Designing an antibody against a Streptomyces ferric uptake regulator family protein

The starting design was an antibody Fv whose acidic loops sat against a largely helical, arginine-rich face of a Streptomyces ferric uptake regulator family protein. All structures and binding effects described here were predicted by computation, and none was measured.

Target sequence: MITPPRWGCAEWRRENLLAAISEQGGEWTVGRVKQIYRRWLRRHIYRHTIRLDLARLHRDGHLDRHGDGTPRRFYTLRQEGATS

Starting design: VH: EVKLHQSGAELVNPGASVKISCKAPGYTFTDYEIEWVKQRPGHGLEWIGEIDMDDGETNYNEKFKDKATFTADTSSNTAYMQLSSLTSDDSAVYYCAKDDSQYWGQGTTVTVSS VL: DIELTQSPSSMYASLGERVTITCKASQDVGEGLNWFQQKPGKSPKTLIYHADELKDGVPSRFSGSGSGQDYSLIISSLEFEDMGIYYCLQLKKRPGTFGGGTKLELK

Predicted structure:
Amino acid sequence: MITPPRWGCAEWRRENLLAAISEQGGEWTVGRVKQIYRRWLRRHIYRHTIRLDLARLHRDGHLDRHGDGTPRRFYTLRQEGATS
Amino acid sequence: EVKLHQSGAELVNPGASVKISCKAPGYTFTDYEIEWVKQRPGHGLEWIGEIDMDDGETNYNEKFKDKATFTADTSSNTAYMQLSSLTSDDSAVYYCAKDDSQYWGQGTTVTVSS
Amino acid sequence: DIELTQSPSSMYASLGERVTITCKASQDVGEGLNWFQQKPGKSPKTLIYHADELKDGVPSRFSGSGSGQDYSLIISSLEFEDMGIYYCLQLKKRPGTFGGGTKLELK
Repeated sequence: MITPPRWGCAEWRRENLLAAISEQGGEWTVGRVKQIYRRWLRRHIYRHTIRLDLARLHRDGHLDRHGDGTPRRFYTLRQEGATS
Repeated sequence: EVKLHQSGAELVNPGASVKISCKAPGYTFTDYEIEWVKQRPGHGLEWIGEIDMDDGETNYNEKFKDKATFTADTSSNTAYMQLSSLTSDDSAVYYCAKDDSQYWGQGTTVTVSS
Repeated sequence: DIELTQSPSSMYASLGERVTITCKASQDVGEGLNWFQQKPGKSPKTLIYHADELKDGVPSRFSGSGSGQDYSLIISSLEFEDMGIYYCLQLKKRPGTFGGGTKLELK
């Protein structure tokens, strides 16, 4: 029996990241994600991995990206459109 | 757009050391890494390694681990690369880069005299 | 280390021509592949990151595609300022590695 993927599975990691973003709200930088990932994994995570996770959540329609072309890029939870 | 600013050209003797700086003016945060790249004619581009500006963690290409040493001054958003025991093979243009090489410095030419 | 093989190593193209440059990785690099341009005596300028994301300020005639081990940079309609050397770069796995470059010259 192959052991199920651990936290290192990218899909599981991104699902948990999205849940944390949804719960906490606010502006999410690579550094903020790094702090959460270090607590979850208890090991080093390269910023490259975090950038790809955030980019994938943005591509999939879950996050809005801000700060393009500036020193500080960040993401916010995309609010799906219930308007009144 | 803010560009990375590197220190000026260096002419050095064999066996000496040199320290190159890379500054990100206008930044108010250290939430990034600085990468270092070597370029020589006929040898292409080579990734030397990187330093995390927030926690100081380094990652060296094994080829350069005995040649290059990275440090950072977080209060000034400046990264440094020291090259030691210089030989003619170290004569090159050295670039710093940021955020998975999305932004590049202007380059620093190091010339090791023969 | 992951080897990146660019093709062609050099080419001539006419203004207005569609140009395609390829990069083949020895291993799967996923979306961890960038493209940059370098002109003589100048620093590199990143065009595409994450395989297909256009960097802000880069003209929309540039695009990237591919995944896994096979990637392309496309210039939909060549302009005079597009002459230079184009490189691919992967940072999916350390150490980062570069392609050998593609020199693009006006025909």

Numbering runs sequentially along each chain. Antibody residues are marked heavy or light, and unmarked residues belong to the target.

Heavy D31, D52 and D55 formed salt bridges in the patch around the target's K34 and R47, while heavy E33, D99 and D100 converged on R51. Heavy Y27 and F29 rested against the target's P71 and R72 loop, and light chain acids met R59 and R65. Each step was compared with the incumbent, the best design up to that point.

Step 1, light E31D + light G32S + light E53D, left predicted binding about the same, so the incumbent stayed. The shortened acid at light 31 traded R59 for R56, and the one at light 53 kept R59 but lost R65. Light S32 packed and hydrogen-bonded against H48, which glycine had only grazed. Gains and losses may have cancelled.

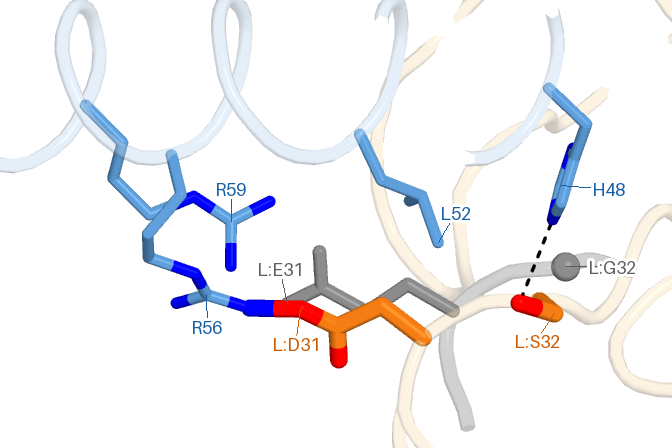
Light E31D and light G32S near the target's H48, R56 and R59, with old side chains gray, new ones orange and target residues blue. Dashes in these pictures mark polar contacts in a single prediction; only those that persist from model to model count as bonds in the text.

Step 2, heavy F29L + heavy D31N + heavy D55E, was a far poorer predicted binder and was discarded. No reliable pose emerged. Heavy F29 had lain against R72, heavy D55 had paired with K34, and heavy D31 had engaged T29, the G31 backbone and R47. Losing the charge beside R47 was a plausible cause, though it was not tested alone.

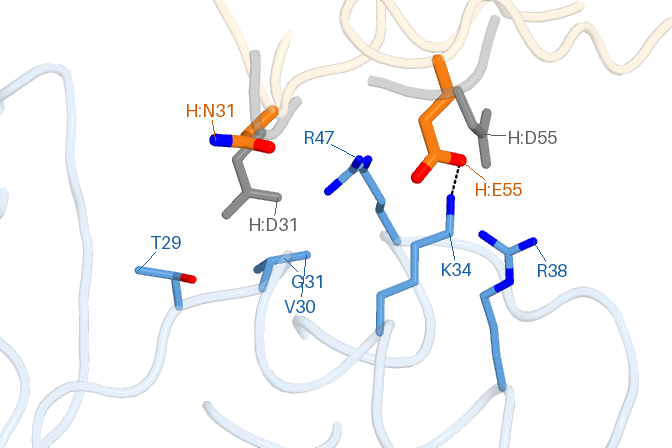
Heavy D31N and heavy D55E with the target's T29, G31, K34, R38 and R47.

In step 3, heavy D100Q was predicted to impair binding severely and was dropped. The aspartate, in CDR-H3, had hydrogen-bonded to H48, formed a salt bridge with R51 and packed against both. With glutamine, which is longer and neutral, the antibody could not be placed with confidence. The site appeared sensitive to size, charge or both.

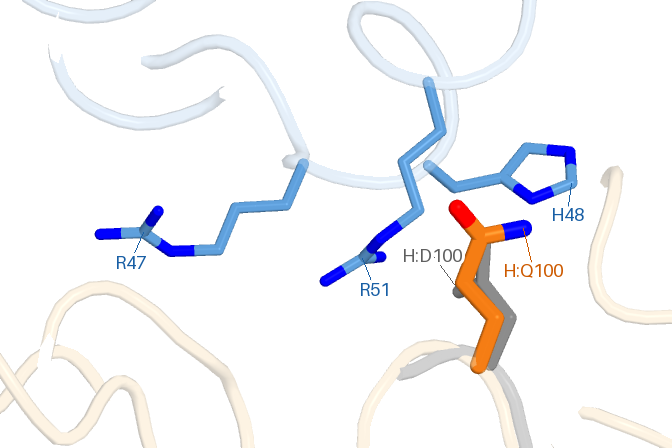
Heavy D100Q laid onto the earlier design's pose, beside the target's R47, H48 and R51.

Heavy F29V, in step 4, made little difference to predicted binding and was not adopted. The ring had packed on R72, whereas the smaller valine only brushed P71. That packing therefore seemed dispensable in this design.

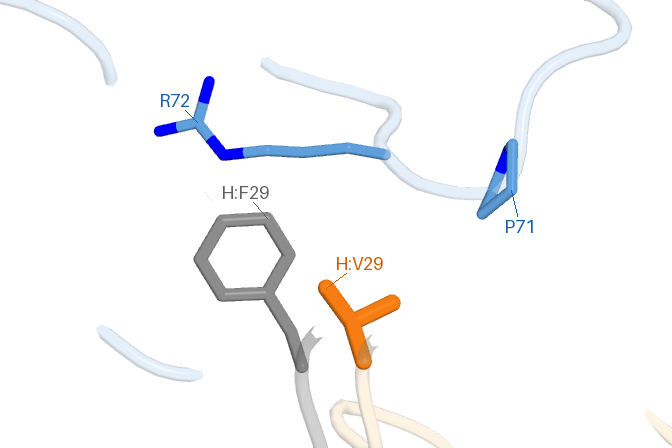
Heavy F29V beside the target's P71 and R72.

Step 5, light Y49Q + light H50E + light D56R, gave a poorer predicted binder and was set aside. Light Q49 lost the tyrosine's hydrogen bond to R73, and light E50 kept the histidine's packing on L52 but not on R51. Light R56 removed a like-charge approach to D68, yet hardly touched that residue. The lost ring contacts may have outweighed both this relief and a new salt bridge from heavy E57 to R38.

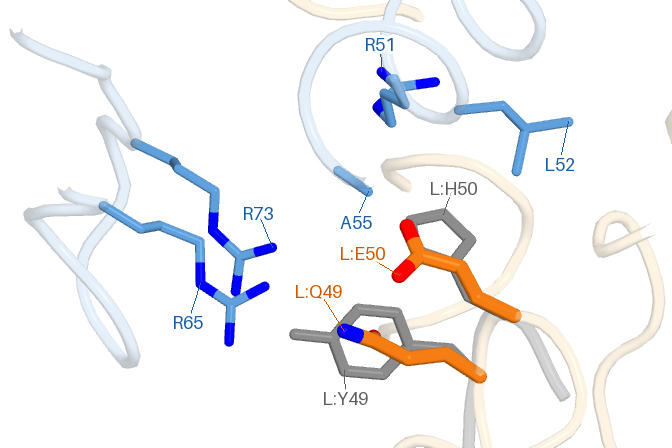
Light H50E and light Y49Q near the target's R51, L52, R65 and R73.

In step 6, heavy F29Y + heavy E33N + light G32T was predicted to improve binding and became the incumbent. Heavy Y29 spread across P71 as well as R72. Heavy N33 still packed on R47 and replaced a salt bridge to R51 with a hydrogen bond, perhaps easing the crowding of acids there. Light T32 supplied packing on H48 that glycine could not. Elsewhere, heavy E57 reached R38 and heavy N59 let go of Y46. No single substitution could be credited.

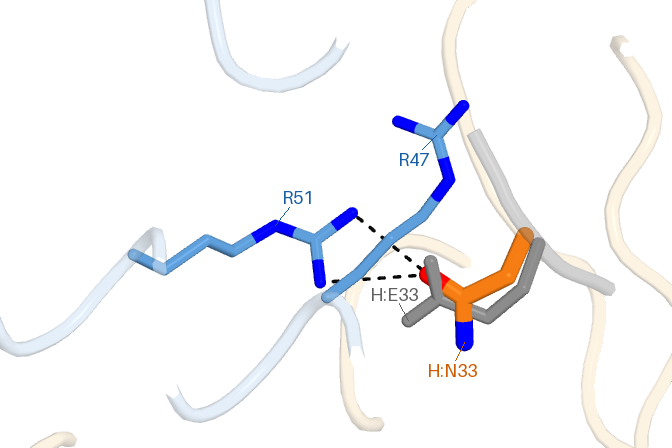
Heavy E33N with the target's R47 and R51.

Step 7, heavy N59L + heavy D100T + light R94M, was predicted to impair binding and was not kept. Heavy L59 gained packing on Y46, but light M94 largely lost the arginine's contact with that ring, along with its hydrogen bond to H48. Heavy T100 still packed on H48 and offered R51 a hydrogen bond in place of a salt bridge. The pose survived, hinting that a short neutral residue fitted there more easily than glutamine had.

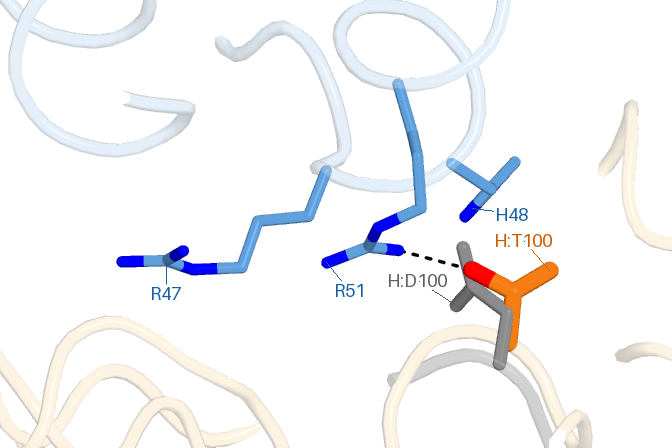
Heavy D100T next to the target's R47, H48 and R51.

A much poorer predicted binder came from step 8, heavy G26N + heavy D31Y + light H50R, and the incumbent stood. The variant had no dependable pose. Heavy G26 had only skimmed P71, but heavy D31 had held T29, G31 and R47, and light H50 had lain against R51 and L52. Replacing a small acid with a bulky ring and placing arginine among target arginines were both plausible liabilities.

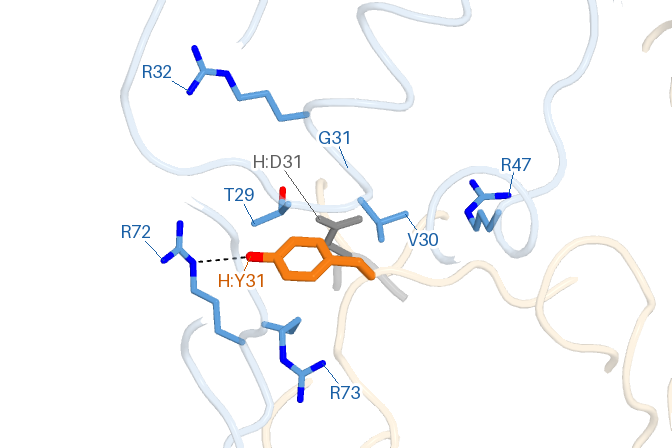
Heavy D31Y among the target's T29, G31, R32, R47 and R72.

Step 9, heavy S101T + heavy Q102E + light G30D, was a better predicted binder and took over as incumbent. Heavy 101 made no steady contact before or after, and light 30 remained at the edge of L52. Heavy E102, however, formed a salt bridge with R73, where glutamine had merely grazed R51. This new charge pair was the likeliest contributor, although heavy V2 also settled against T70 and heavy D100 regained packing on R51.

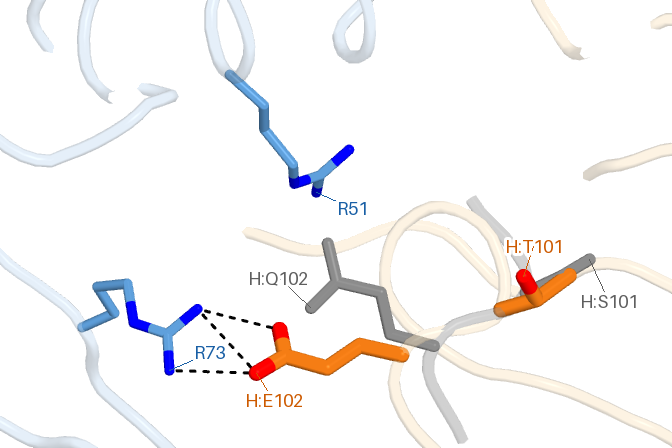
Heavy Q102E and heavy S101T with the target's R51 and R73.

Step 10, heavy Y29F + heavy E102Q + light T32G, was predicted to impair binding, so these returns to starting residues were rejected. Heavy F29 kept R72 but lost P71, heavy Q102 gave up the R73 salt bridge, and light G32 barely reached H48. A new salt bridge from light D30 to R56 evidently did not compensate. The result supported the earlier substitutions as a group.

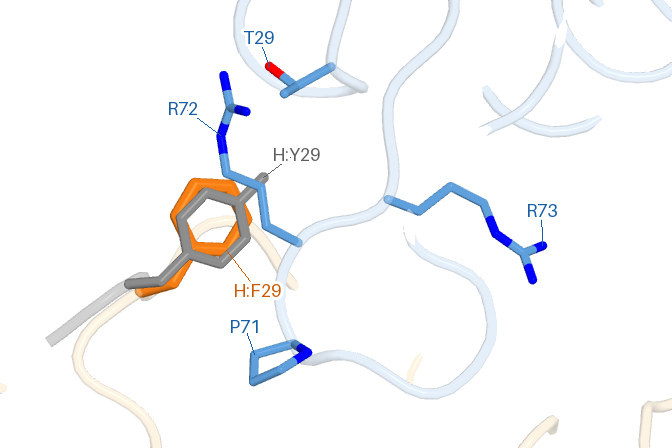
Heavy Y29F near the target's T29, P71, R72 and R73.

With light R94K, step 11 produced a better predicted binder and a new incumbent. In CDR-L3, lysine kept the arginine's packing on Y46 but lost its hydrogen bond to H48. Farther away, heavy K98 gained a hydrogen bond to the P71 backbone, while heavy Y29 slipped off P71. The local contacts did not explain the gain, though the slimmer side chain may have let the antibody settle differently.

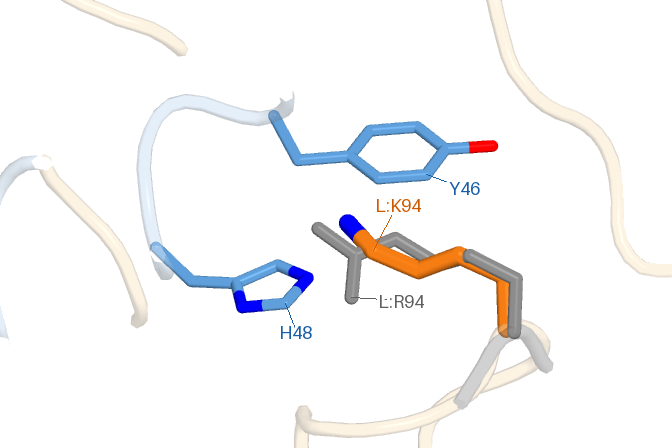
Light R94K beside the target's Y46 and H48.

Step 12, heavy D52G + heavy E57P + light T32I, was predicted to impair binding greatly and was abandoned. No trustworthy pose remained. Heavy D52 had bridged K34 and R47, heavy E57 had hydrogen-bonded to H44, and light T32 had packed on H48. Glycine and proline removed the CDR-H2 carboxylates and could also have reshaped that loop, so the isoleucine's own effect was unknown.

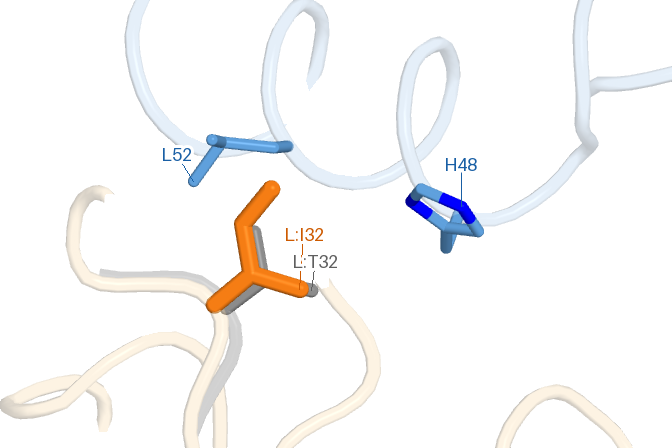
Light T32I laid onto the earlier design's pose, near the target's H48 and L52.

Heavy E102M alone, in step 13, made a far poorer predicted binder and was turned down. Methionine found no steady contact where glutamate had paired with R73. The hydrogen bonds from heavy K98 and heavy Y103 to the P71 and G69 backbones also disappeared, although heavy Y27 gained packing on P71. The glutamate seemed to help hold CDR-H3 against this loop. Since earlier designs had managed with glutamine, losing polarity may have added to the cost of losing charge.

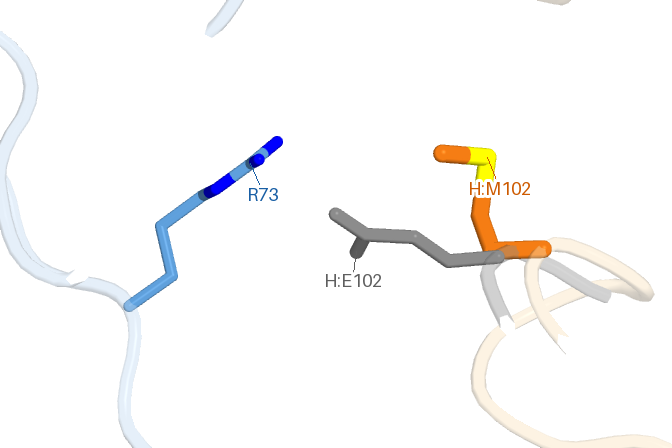
Heavy E102M and the target's R73.

In step 14, heavy D99T + light H50Y + light L91E was predicted to impair binding sharply and was not carried forward. The pose shifted. Heavy T99 lost the aspartate's grip on R51, and light E91 paired with that arginine, giving up a backbone hydrogen bond to H48. Light Y50 lay against R59, away from the histidine's place on R51, L52 and A55. Supplying an acid to R51 from another position was apparently not enough.

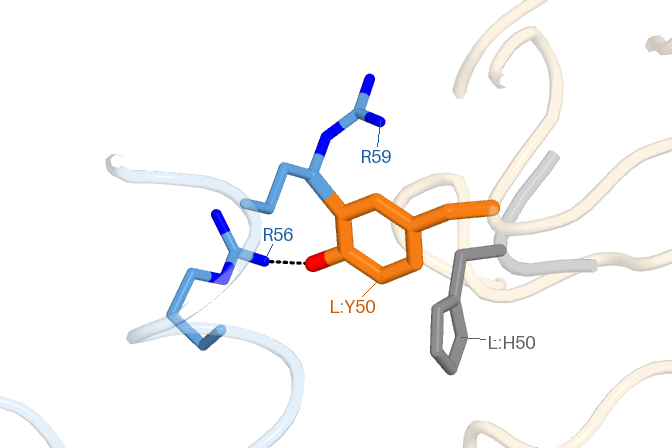
Light H50Y near the target's R56 and R59, with the old binder laid onto the new pose.

Step 15, heavy Y29D + heavy M53L + heavy E102M, was a much poorer predicted binder and left the incumbent in place. Heavy D29 scarcely met R72 despite its complementary charge, whereas tyrosine had packed there. Heavy 53 had no steady contact in either form, and heavy M102 again lost R73. Because that methionine had been so costly alone, the other substitutions could not be judged.

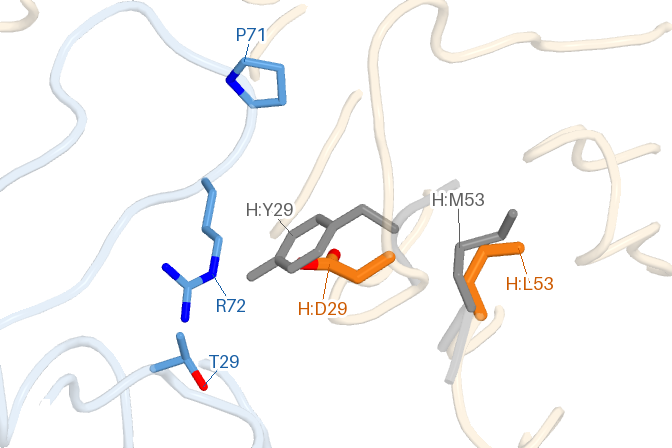
Heavy Y29D and heavy M53L with the target's T29, P71 and R72.

Step 16, heavy T30P + heavy D52E + light T32Y, was predicted to impair binding badly and was discarded. The complex had no convincing pose. Heavy T30 had only brushed R47, but proline could have distorted CDR-H1. Heavy E52 kept its charge while lengthening a side chain that had fitted K34 and R47, and tyrosine may have been too bulky for light T32's place against H48.

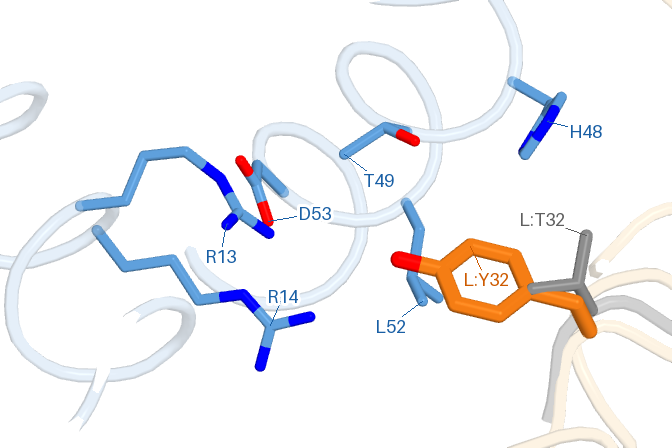
Light T32Y laid onto the earlier design's pose, near the target's H48, T49, L52 and D53.

Light E31D, in step 17, left predicted binding essentially unchanged and was not retained. Both acids formed a salt bridge with R56, and heavy Y29 regained P71 without evident benefit. The flexible arginine could presumably accommodate either length.

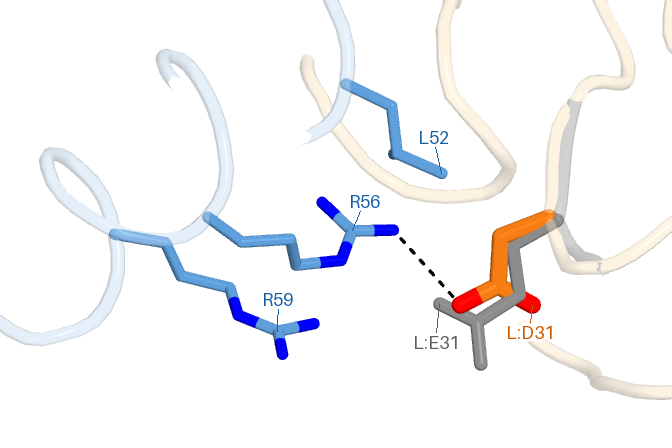
Light E31D near the target's L52, R56 and R59.

The best design overall was the incumbent from step 11, a far better predicted binder than the start, with a confidently modelled interface. It carried heavy F29Y + heavy E33N + heavy S101T + heavy Q102E + light G30D + light G32T + light R94K.

Final design: VH: EVKLHQSGAELVNPGASVKISCKAPGYTYTDYNIEWVKQRPGHGLEWIGEIDMDDGETNYNEKFKDKATFTADTSSNTAYMQLSSLTSDDSAVYYCAKDDTEYWGQGTTVTVSS VL: DIELTQSPSSMYASLGERVTITCKASQDVDETLNWFQQKPGKSPKTLIYHADELKDGVPSRFSGSGSGQDYSLIISSLEFEDMGIYYCLQLKKKPGTFGGGTKLELK

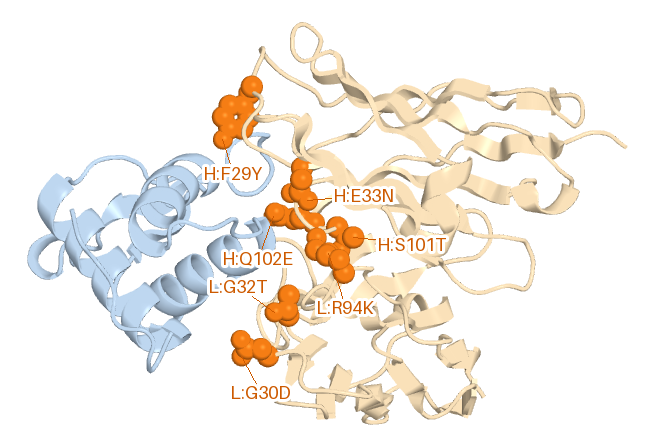
The whole final complex, with the target pale blue, the binder pale orange and side chains that differ from the start as orange spheres.

For this target, the predictions favored acids placed precisely against basic residues. Single substitutions gave the firmest support to aspartate at heavy 100, against H48 and R51, and glutamate at heavy 102, against R73. Grouped changes suggested keeping aspartates at heavy 31 and 52, around R47 and K34, and at heavy 99, beside R51. More acid was not always needed, since neutral heavy N33 belonged to an improved design, and light 31 accepted either acid.

Around these charges, the favored design used lysine at light 94 against Y46, a compact threonine at light 32 against H48, histidine at light 50 across R51, L52 and A55, and tyrosine at heavy 29 against R72. Of these, only the lysine's benefit was isolated. The predictions argued against glutamine at heavy 100 and methionine at heavy 102. More tentatively, they advised avoiding removal or lengthening of the central aspartates, prolines in the contacting heavy loops, and bulky residues at heavy 31 or light 32.